# Exploring substitutions in a nanobody against the toxin RelG

The target is RelG from Methylobacteriaceae, possibly a single domain of the protein: MGKDLVFTRAAARTLSRMPRDTEDLIRRKLRQYASDPASLANNVKALKGEGERCRLRIGDWRAVFTIEADRIIVHAVGPRGSIYG

The starting binder is a 125-residue nanobody (VHH): EVQLVESGGGVVQPGGSLRLSCAASGFTLSESYMYWYRQAAGIERELIAYIDDDGDTYYVDSVKGRFTISRDNSENTMYLQMNSLRAEDTGLYYCARDENSDLIYENSSRGIDHWGQGTLVTVSS

Predicted starting complex, target first:
Amino acid sequence: MGKDLVFTRAAARTLSRMPRDTEDLIRRKLRQYASDPASLANNVKALKGEGERCRLRIGDWRAVFTIEADRIIVHAVGPRGSIYG
Amino acid sequence: EVQLVESGGGVVQPGGSLRLSCAASGFTLSESYMYWYRQAAGIERELIAYIDDDGDTYYVDSVKGRFTISRDNSENTMYLQMNSLRAEDTGLYYCARDENSDLIYENSSRGIDHWGQGTLVTVSS
């Protein structure tokens, strides 16, 4: 039922440079989505013109990801407004 | 050829400390993402922590604040300082490398291309 949570090195590096509390929140929400997508469905939106890319809203932060059969790949994390382009 | 050799495991009481070493050969350790995994009996290897090629670190919640990764580039060696050890920290500890993947798997060992032999840590009273 749940999917593996996977980060690009770029996304992982961005997370590792955030304040610890912010990194923890973002990782917890991504794990929640990977294990129970319905619980965060209202926070997910498909990105226009980005093929299979979606974003997850986490407070003032956004995570851009794609969904594969057995994994979710997080491509980028950043403040709202900064990662859609 | 790439080799990773762990050492420093042993038996320690709860609350104690150990320092694990991972000596690397066949590549420059500081240019790779380097990982520590552990394996309790009957369980798959679990990620504990990693250090990237810029020296930035990640720790899973269960070890955060208690374990610290460091490295000595002149010795091509990575370390794991383990403090405030608990019974649940018992297991076989592996260092690991991923050279060929641009992906980091948070909850599996996919993407790891080289493993050490492991060093056993036993926390018992």
């Amino acid at each position: 039922m749940g999917k593996d949570l996977v980060f690009t090195r770029a996304a992982a590096r961005t997370l590792s440079r955030m304040p610890r509390d912010t990194e923890d929140l973002i990782r917890r929400k991504l794990r929640q989505y990977a294990s129970d997508p319905a619980s965060l469905a209202n926070n997910v939106k498909a990105l226009k013109g980005e093929g299979e890319r979606c974003r997850l809203r986490i407070g003032d932060w956004r995570a851009v990801f794609t969904i594969e059969a057995d994994r979710i790949i997080v491509h980028a994390v950043g403040p709202r407004g900064s990662i859609y382009g | 050829e790439v080799q990773l050799v762990e050492s420093g495991g042993g038996v320690v009481q709860p609350g104690g400390s150990l320092r694990l070493s991972c000596a690397a050969s066949g590549f420059t350790l500081s240019e790779s993402y380097m990982y520590w995994y552990r394996q309790a009996a009957g369980i798959e290897r679990e990620l504990i922590a990693y250090i990237d090629d810029d020296g930035d670190t990640y720790y899973v919640d269960s070890v955060k604040g208690r374990f610290t990764i460091s490295r000595d580039n002149s010795e091509n060696t990575m370390y794991l300082q383990m403090n405030s050890l608990r019974a649940e920290d018992t297991g076989l500890y592996y260092c690991a490398r991923d050279e060929n993947s641009d992906l980091i798997y948070e909850n599996s060992s996919r993407g790891i291309d080289h493993w050490g032999q492991g060093t056993l840590v036993t926390v018992s009273s």

The site combines an exposed strand, target D4 to T8, with a helical surface rich in arginines, including R9, R13, R17, R27 and R31. The binder's CDR3 pairs with the strand through backbone hydrogen bonds, while its acidic CDR2 faces target R13 and R17. Numbering is sequential along each chain and follows no antibody scheme.

All structures and binding effects here are computed predictions that experiments would have to confirm. Each round modifies the template, meaning the best binder so far, and is compared with it.

## Round 1: N100G

Binder N100, in CDR3, has no stable contact with the target. With glycine here the design ranks higher and becomes the template. G100 only grazes target R9, so contacts hardly explain the gain; glycine may let the loop bend more comfortably.

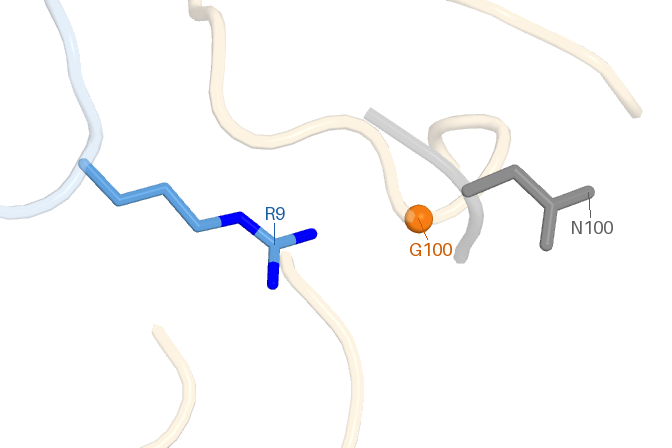
N100G beside target R9, with the old side chain in gray, the new residue in orange and target residues in blue. These views use one predicted model apiece and draw its polar contacts as dashes; the text counts only contacts that most of the models share.

## Round 2: Y33K + S101F

In CDR1, Y33 rests against target R9 and hydrogen-bonds to R13, while S101 in CDR3 has a backbone hydrogen bond with R9. The pair is computed to be strongly unfavorable, and no reliable pose emerges. Lysine may be repelled by the arginines, though the bulky phenylalanine could also be responsible.

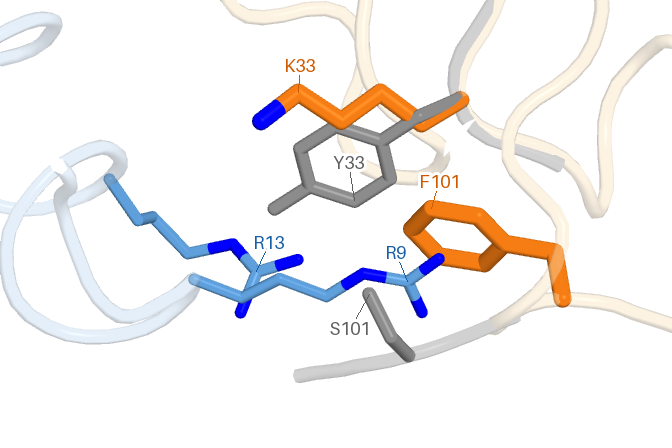
Y33K + S101F overlaid on the template's pose, with target R9 and R13.

## Round 3: N107T

The template's N107, in CDR3, only brushes target K3, D4 and L5. Predicted affinity increases with threonine, which is carried forward. Binder T107 and its neighbor S108 both gain hydrogen bonds to target D4, suggesting that small hydroxyl side chains suit this end of the strand.

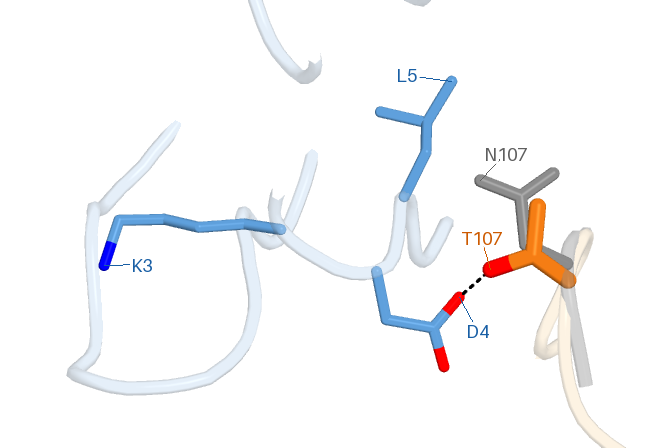
N107T with target K3, D4 and L5.

## Round 4: D102K + R110D

Both substitutions reverse a CDR3 charge. D102 bonds backbone to backbone with target R9, and R110 forms a salt bridge with target D70 while lying near R71. The variant ranks far lower and cannot be placed with confidence. A lysine beside target R9 and an aspartate near D70 could each cause repulsion.

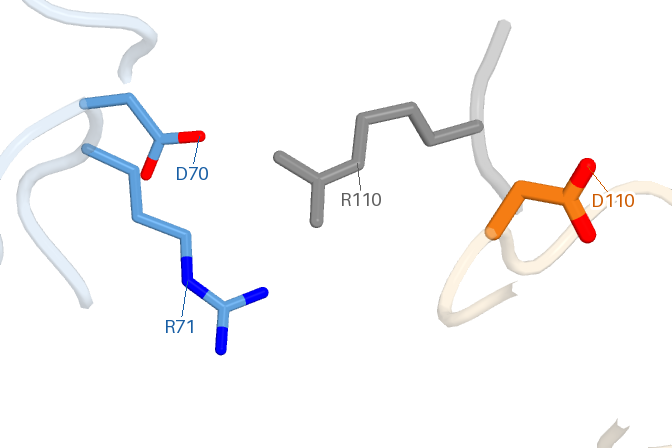
R110D overlaid on the template's pose, with target D70 and R71.

## Round 5: S108R

Binder S108, in CDR3, hydrogen-bonds to target D4. Arginine here is predicted to impair binding severely, leaving no dependable pose. Although it could in principle pair with D4, it may be too large for this spot or poorly tolerated by such a basic target.

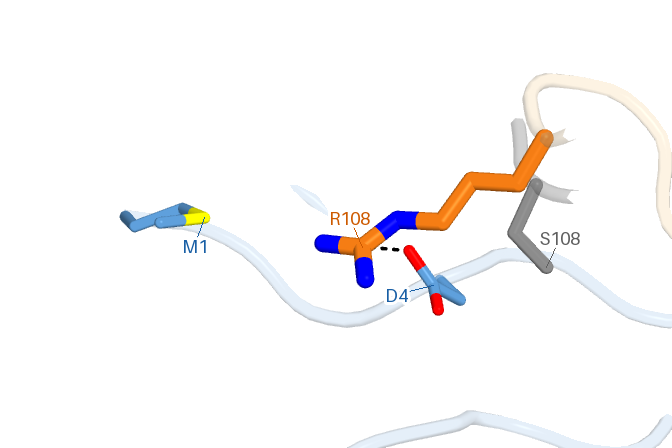
S108R with target M1 and D4.

## Round 6: Y33W + D102Y

Binder Y33 contacts target R9 and R13, and D102 meets R9 through the backbone. Together, the substitutions are predicted to boost binding greatly, and both enter the template.

W33 lies against target R9, A12 and R13, and Y102 also leans on R9. Elsewhere, binder Y58 gains a hydrogen bond to target R31, I104 settles against target F7, and D98 takes over from S101 in making a backbone hydrogen bond with R9. Broad aromatic rings suit arginine's flat, charged group and aliphatic stem, which plausibly explains the gain, but neither substitution is tested alone.

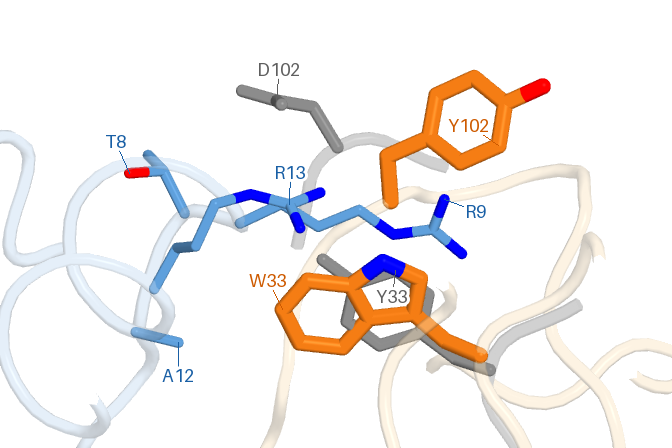
Y33W + D102Y with target T8, R9, A12 and R13.

## Round 7: D54E + I104V + R110K

D54 in CDR2 forms salt bridges with target R13 and R17. In CDR3, I104 pairs with the backbone of target F7 and touches F7 and R9, while R110 bridges to target D70. This combination is computed to be favorable and becomes the template.

E54 keeps the R17 bridge and lies along R13. V104 retains the backbone pairing and meets target A12, and K110 pairs with target D4. Binder T107 shifts its hydrogen bonding from D4 to the target L5 backbone, K64 gains contact with target R20, and Y58 loses its bond to target R31. Relief of repulsion between binder R110 and target R71 may help, but the credit cannot be divided.

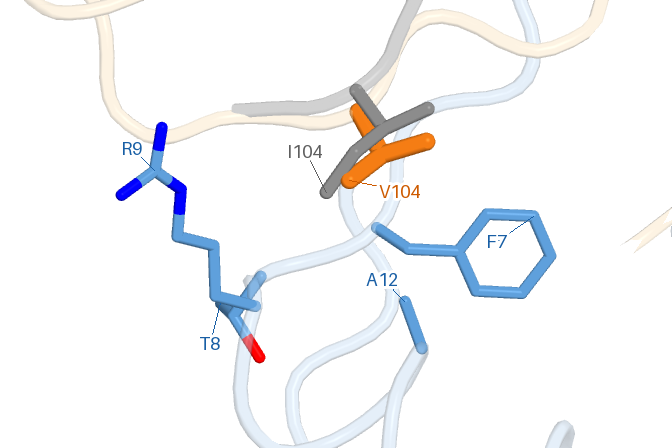
I104V with target F7, T8, R9 and A12.

## Round 8: W33E + E54Q + V104A

Binder W33 covers target R9 and A12, E54 bridges to target R17, and V104 sits against A12 while pairing with the F7 backbone. Predicted affinity decreases sharply, with no trustworthy pose. Removing a ring, a charge and some hydrophobic bulk at once probably costs more than a new glutamate near R9 can repay.

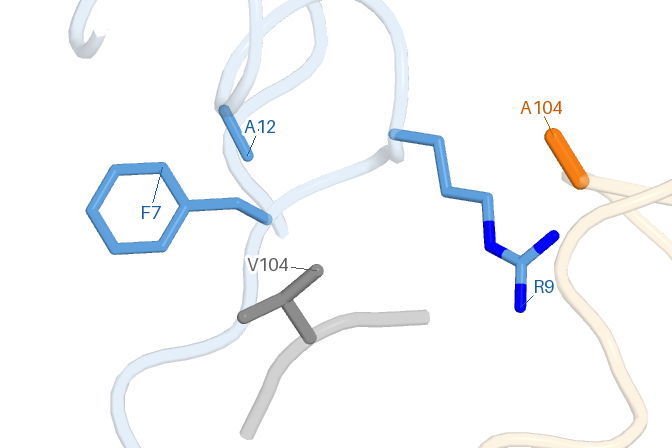
V104A overlaid on the template's pose, with target F7, R9 and A12.

## Round 9: Y58L

Y58, in CDR2, lies against target R27. The leucine variant ranks much lower. L58 scarcely reaches target E23 and R27, and binder Y50 loses its hydrogen bond to R27. The tyrosine ring may hold that arginine in position in a way that a shorter, branched side chain cannot.

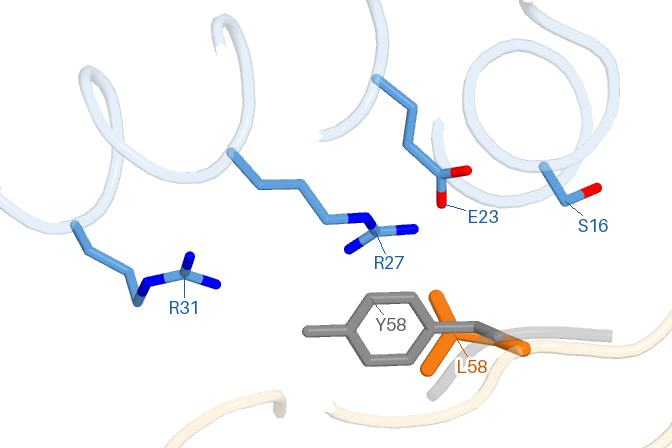
Y58L with target S16, E23, R27 and R31.

## Round 10: D53Y

Binder D53, in CDR2, makes a salt bridge with target R13. Tyrosine is predicted to diminish binding. Y53 makes only glancing contact with R13, although binder D52 now presses against that arginine and D56 bridges to it. The ring apparently gives up a useful charge without finding a surface to cover.

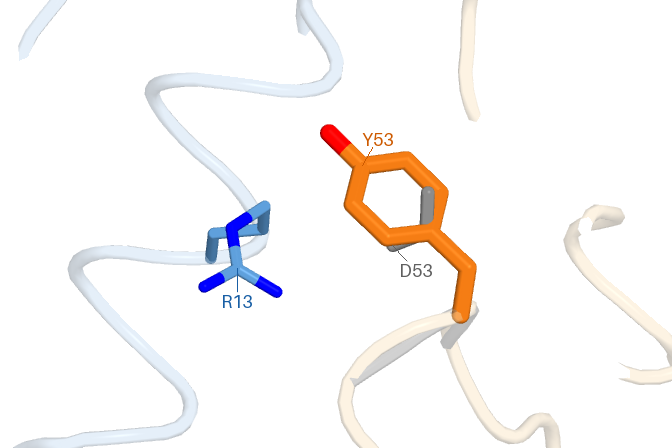
D53Y with target R13.

## Round 11: E106Q

E106, in CDR3, pairs with the target L5 backbone, nestles against L5, F7 and R31, and forms salt bridges with R27 and R31. Predicted affinity decreases with glutamine. Q106 keeps the strand contacts and hydrogen-bonds to R27, but the salt bridges are gone. Since the side chains are so similar in shape, charge is the likely difference.

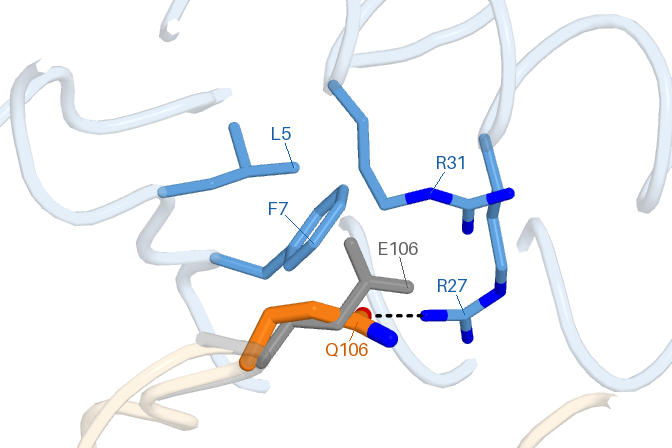
E106Q with target L5, F7, R27 and R31.

## Round 12: Y102E + Y105E

Within CDR3, Y102 leans on target R9, while Y105 covers target V6 and hydrogen-bonds to R71. The double substitution is computed to be highly unfavorable, and its pose is uncertain. Even beside arginines, negative charge seems unable to replace the surface these rings provide, though either loss could dominate.

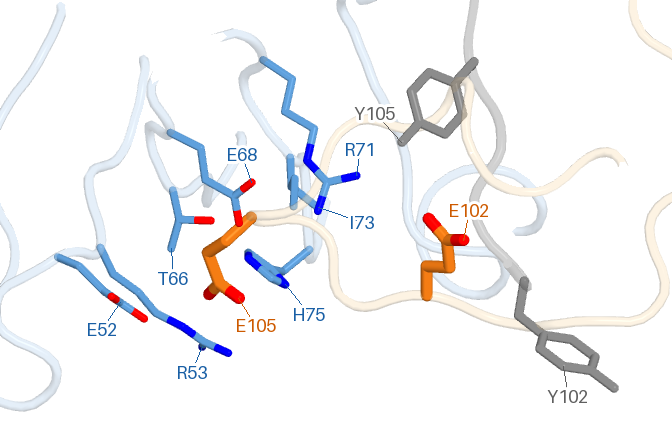
Y102E + Y105E overlaid on the template's pose, with target residues including R53, E68, R71 and I73.

## Round 13: D98S

Binder D98, early in CDR3, holds target R9 through a salt bridge and a backbone hydrogen bond. Serine ranks lower. The backbone bond survives, but the bridge disappears and binder Y102 no longer rests on R9. New R9 contacts from binder S101, V104 and the Y102 backbone apparently fail to compensate.

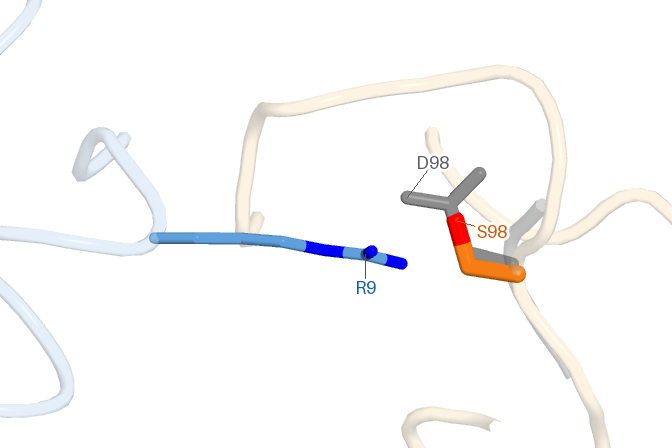
D98S with target R9.

## Round 14: D98L

The same aspartate, still paired with target R9 in the template, now becomes leucine. This is predicted to diminish binding greatly. L98 keeps only the backbone bond, and binder T107 and S108 lose their hydrogen bonds to target L5 and D4. Binder L103 and V104 do gain contacts with target I73 and R9, respectively. Leucine may compound the lost charge by disturbing the loop.

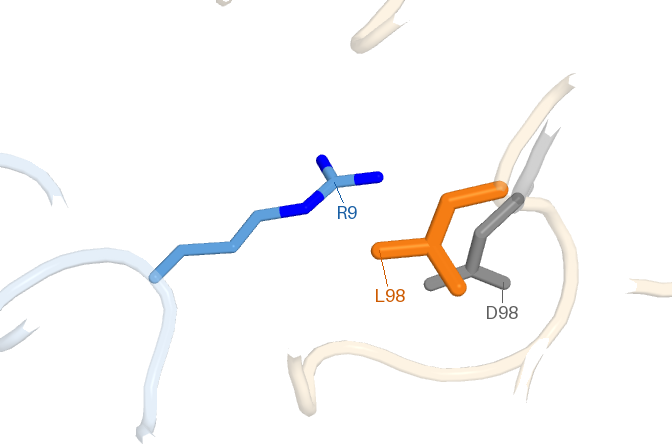
D98L with target R9.

## Round 15: Y58K + L103I + V104Y

Binder Y58 touches target R27, L103 lies across target V6 and T8, and V104 contacts target F7 and A12. The variant ranks far below the template and yields no convincing pose. Repulsion between lysine and R27, or crowding by tyrosine at the paired strand, could explain this, and the isoleucine's effect is unknown.

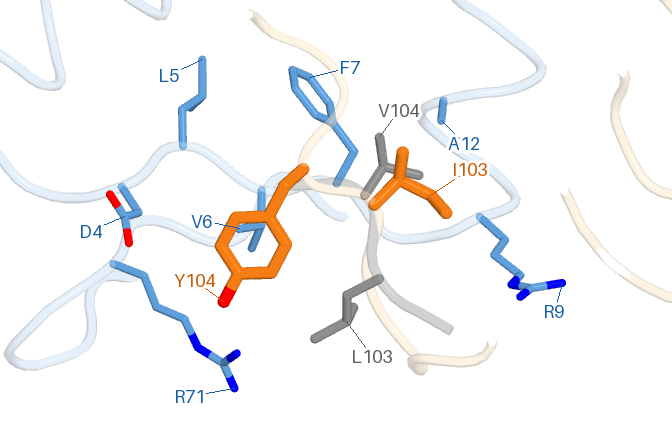
L103I + V104Y with target residues including V6, F7, R9 and A12.

## Round 16: Y58M

Methionine replaces the CDR2 tyrosine that lies against target R27. The change is computed to be unfavorable, with M58 only skimming target S16, E23 and R27. The penalty is milder than leucine's, perhaps because methionine is longer and more flexible, but neither reproduces the ring's contact.

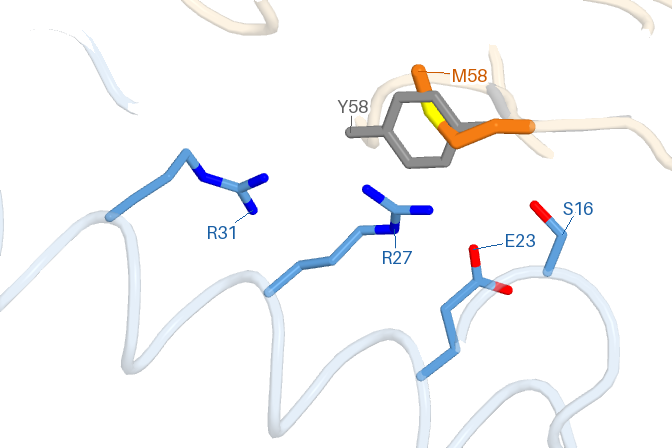
Y58M with target S16, E23, R27 and R31.

## Round 17: W33Y + D52E

W33, which covers target R9 and A12, reverts to tyrosine, while D52, a CDR2 salt-bridge partner of target R13, is lengthened. Predicted affinity decreases substantially. Y33 touches R9 but misses A12, and E52 keeps its bridge while adding close contact with R13 and a hydrogen bond to target S16. Binder D98 loses its bridge to R9, and K64 its contact with target R20. The smaller ring may support R9 less well, or the longer acid may shift the binder.

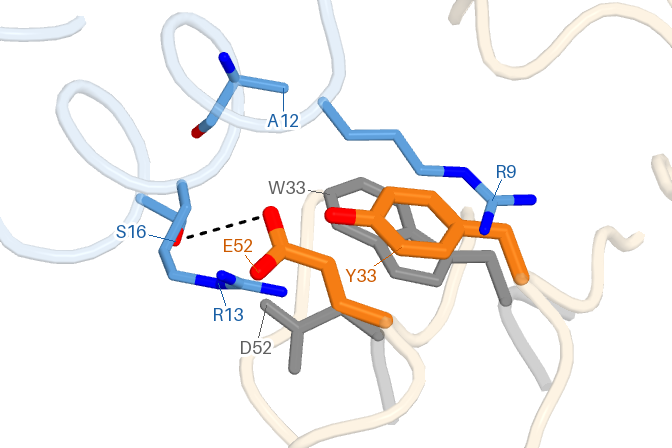
W33Y + D52E with target R9, A12, R13 and S16.

## Round 18: E106S

Binder E106 links the target strand at L5 and F7 to the helical R27 and R31. Serine is predicted to impair binding strongly. S106 contacts only L5, and binder T107 loses its bond to that residue, although V104 gains contact with target R9 and K110 bridges to target D70. Serine lacks glutamate's reach as well as its charge, which probably explains why it fares worse than glutamine.

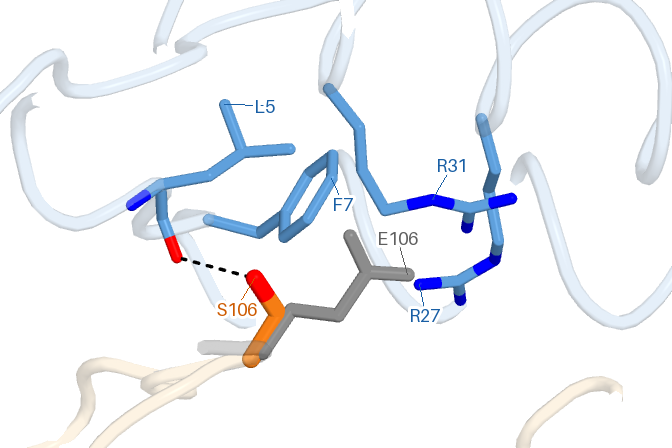
E106S with target L5, F7, R27 and R31.

## The resulting design: Y33W + D54E + N100G + D102Y + I104V + N107T + R110K

The template from round 7 is the best overall. It ranks far higher than the starting nanobody, and its interface is predicted with confidence.

Its sequence is: EVQLVESGGGVVQPGGSLRLSCAASGFTLSESWMYWYRQAAGIERELIAYIDDEGDTYYVDSVKGRFTISRDNSENTMYLQMNSLRAEDTGLYYCARDEGSYLVYETSSKGIDHWGQGTLVTVSS

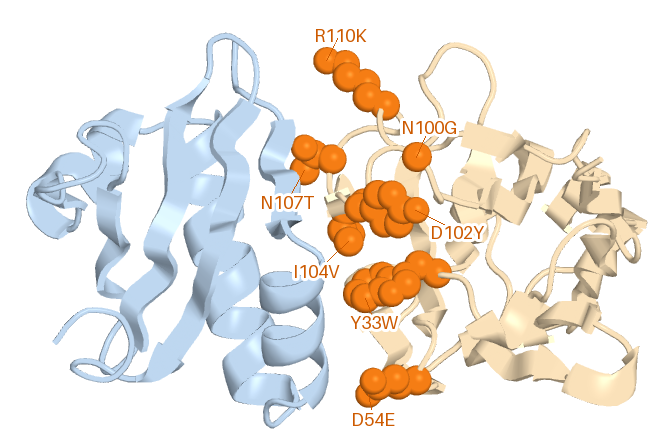
The whole final complex, with the target in pale blue, the binder in pale orange and the side chains that differ from the start as orange spheres.

## What RelG wants from a binder

The predictions favor meeting the target's arginines with both rings and acids. Binder W33 and Y102, introduced together, lie against target R9, while Y58 rests on target R27 and outranks both leucine and methionine. Single substitutions support aspartate at binder position 53 for target R13, aspartate at 98 for R9, and glutamate at 106 for R27 and R31.

Along the target strand, the favored design pairs its backbone through V104 and E106, with L103 and Y105 covering target V6. Small residues suit the flanking parts of CDR3: glycine at 100, threonine at 107 and serine at 108.

The predictions argue against removing these acids or rings, or treating them as interchangeable. They also disfavor arginine at binder position 108. Lysine at 33, 58 or 102 and a bulky ring at 104 look risky too, although each appears only alongside other substitutions.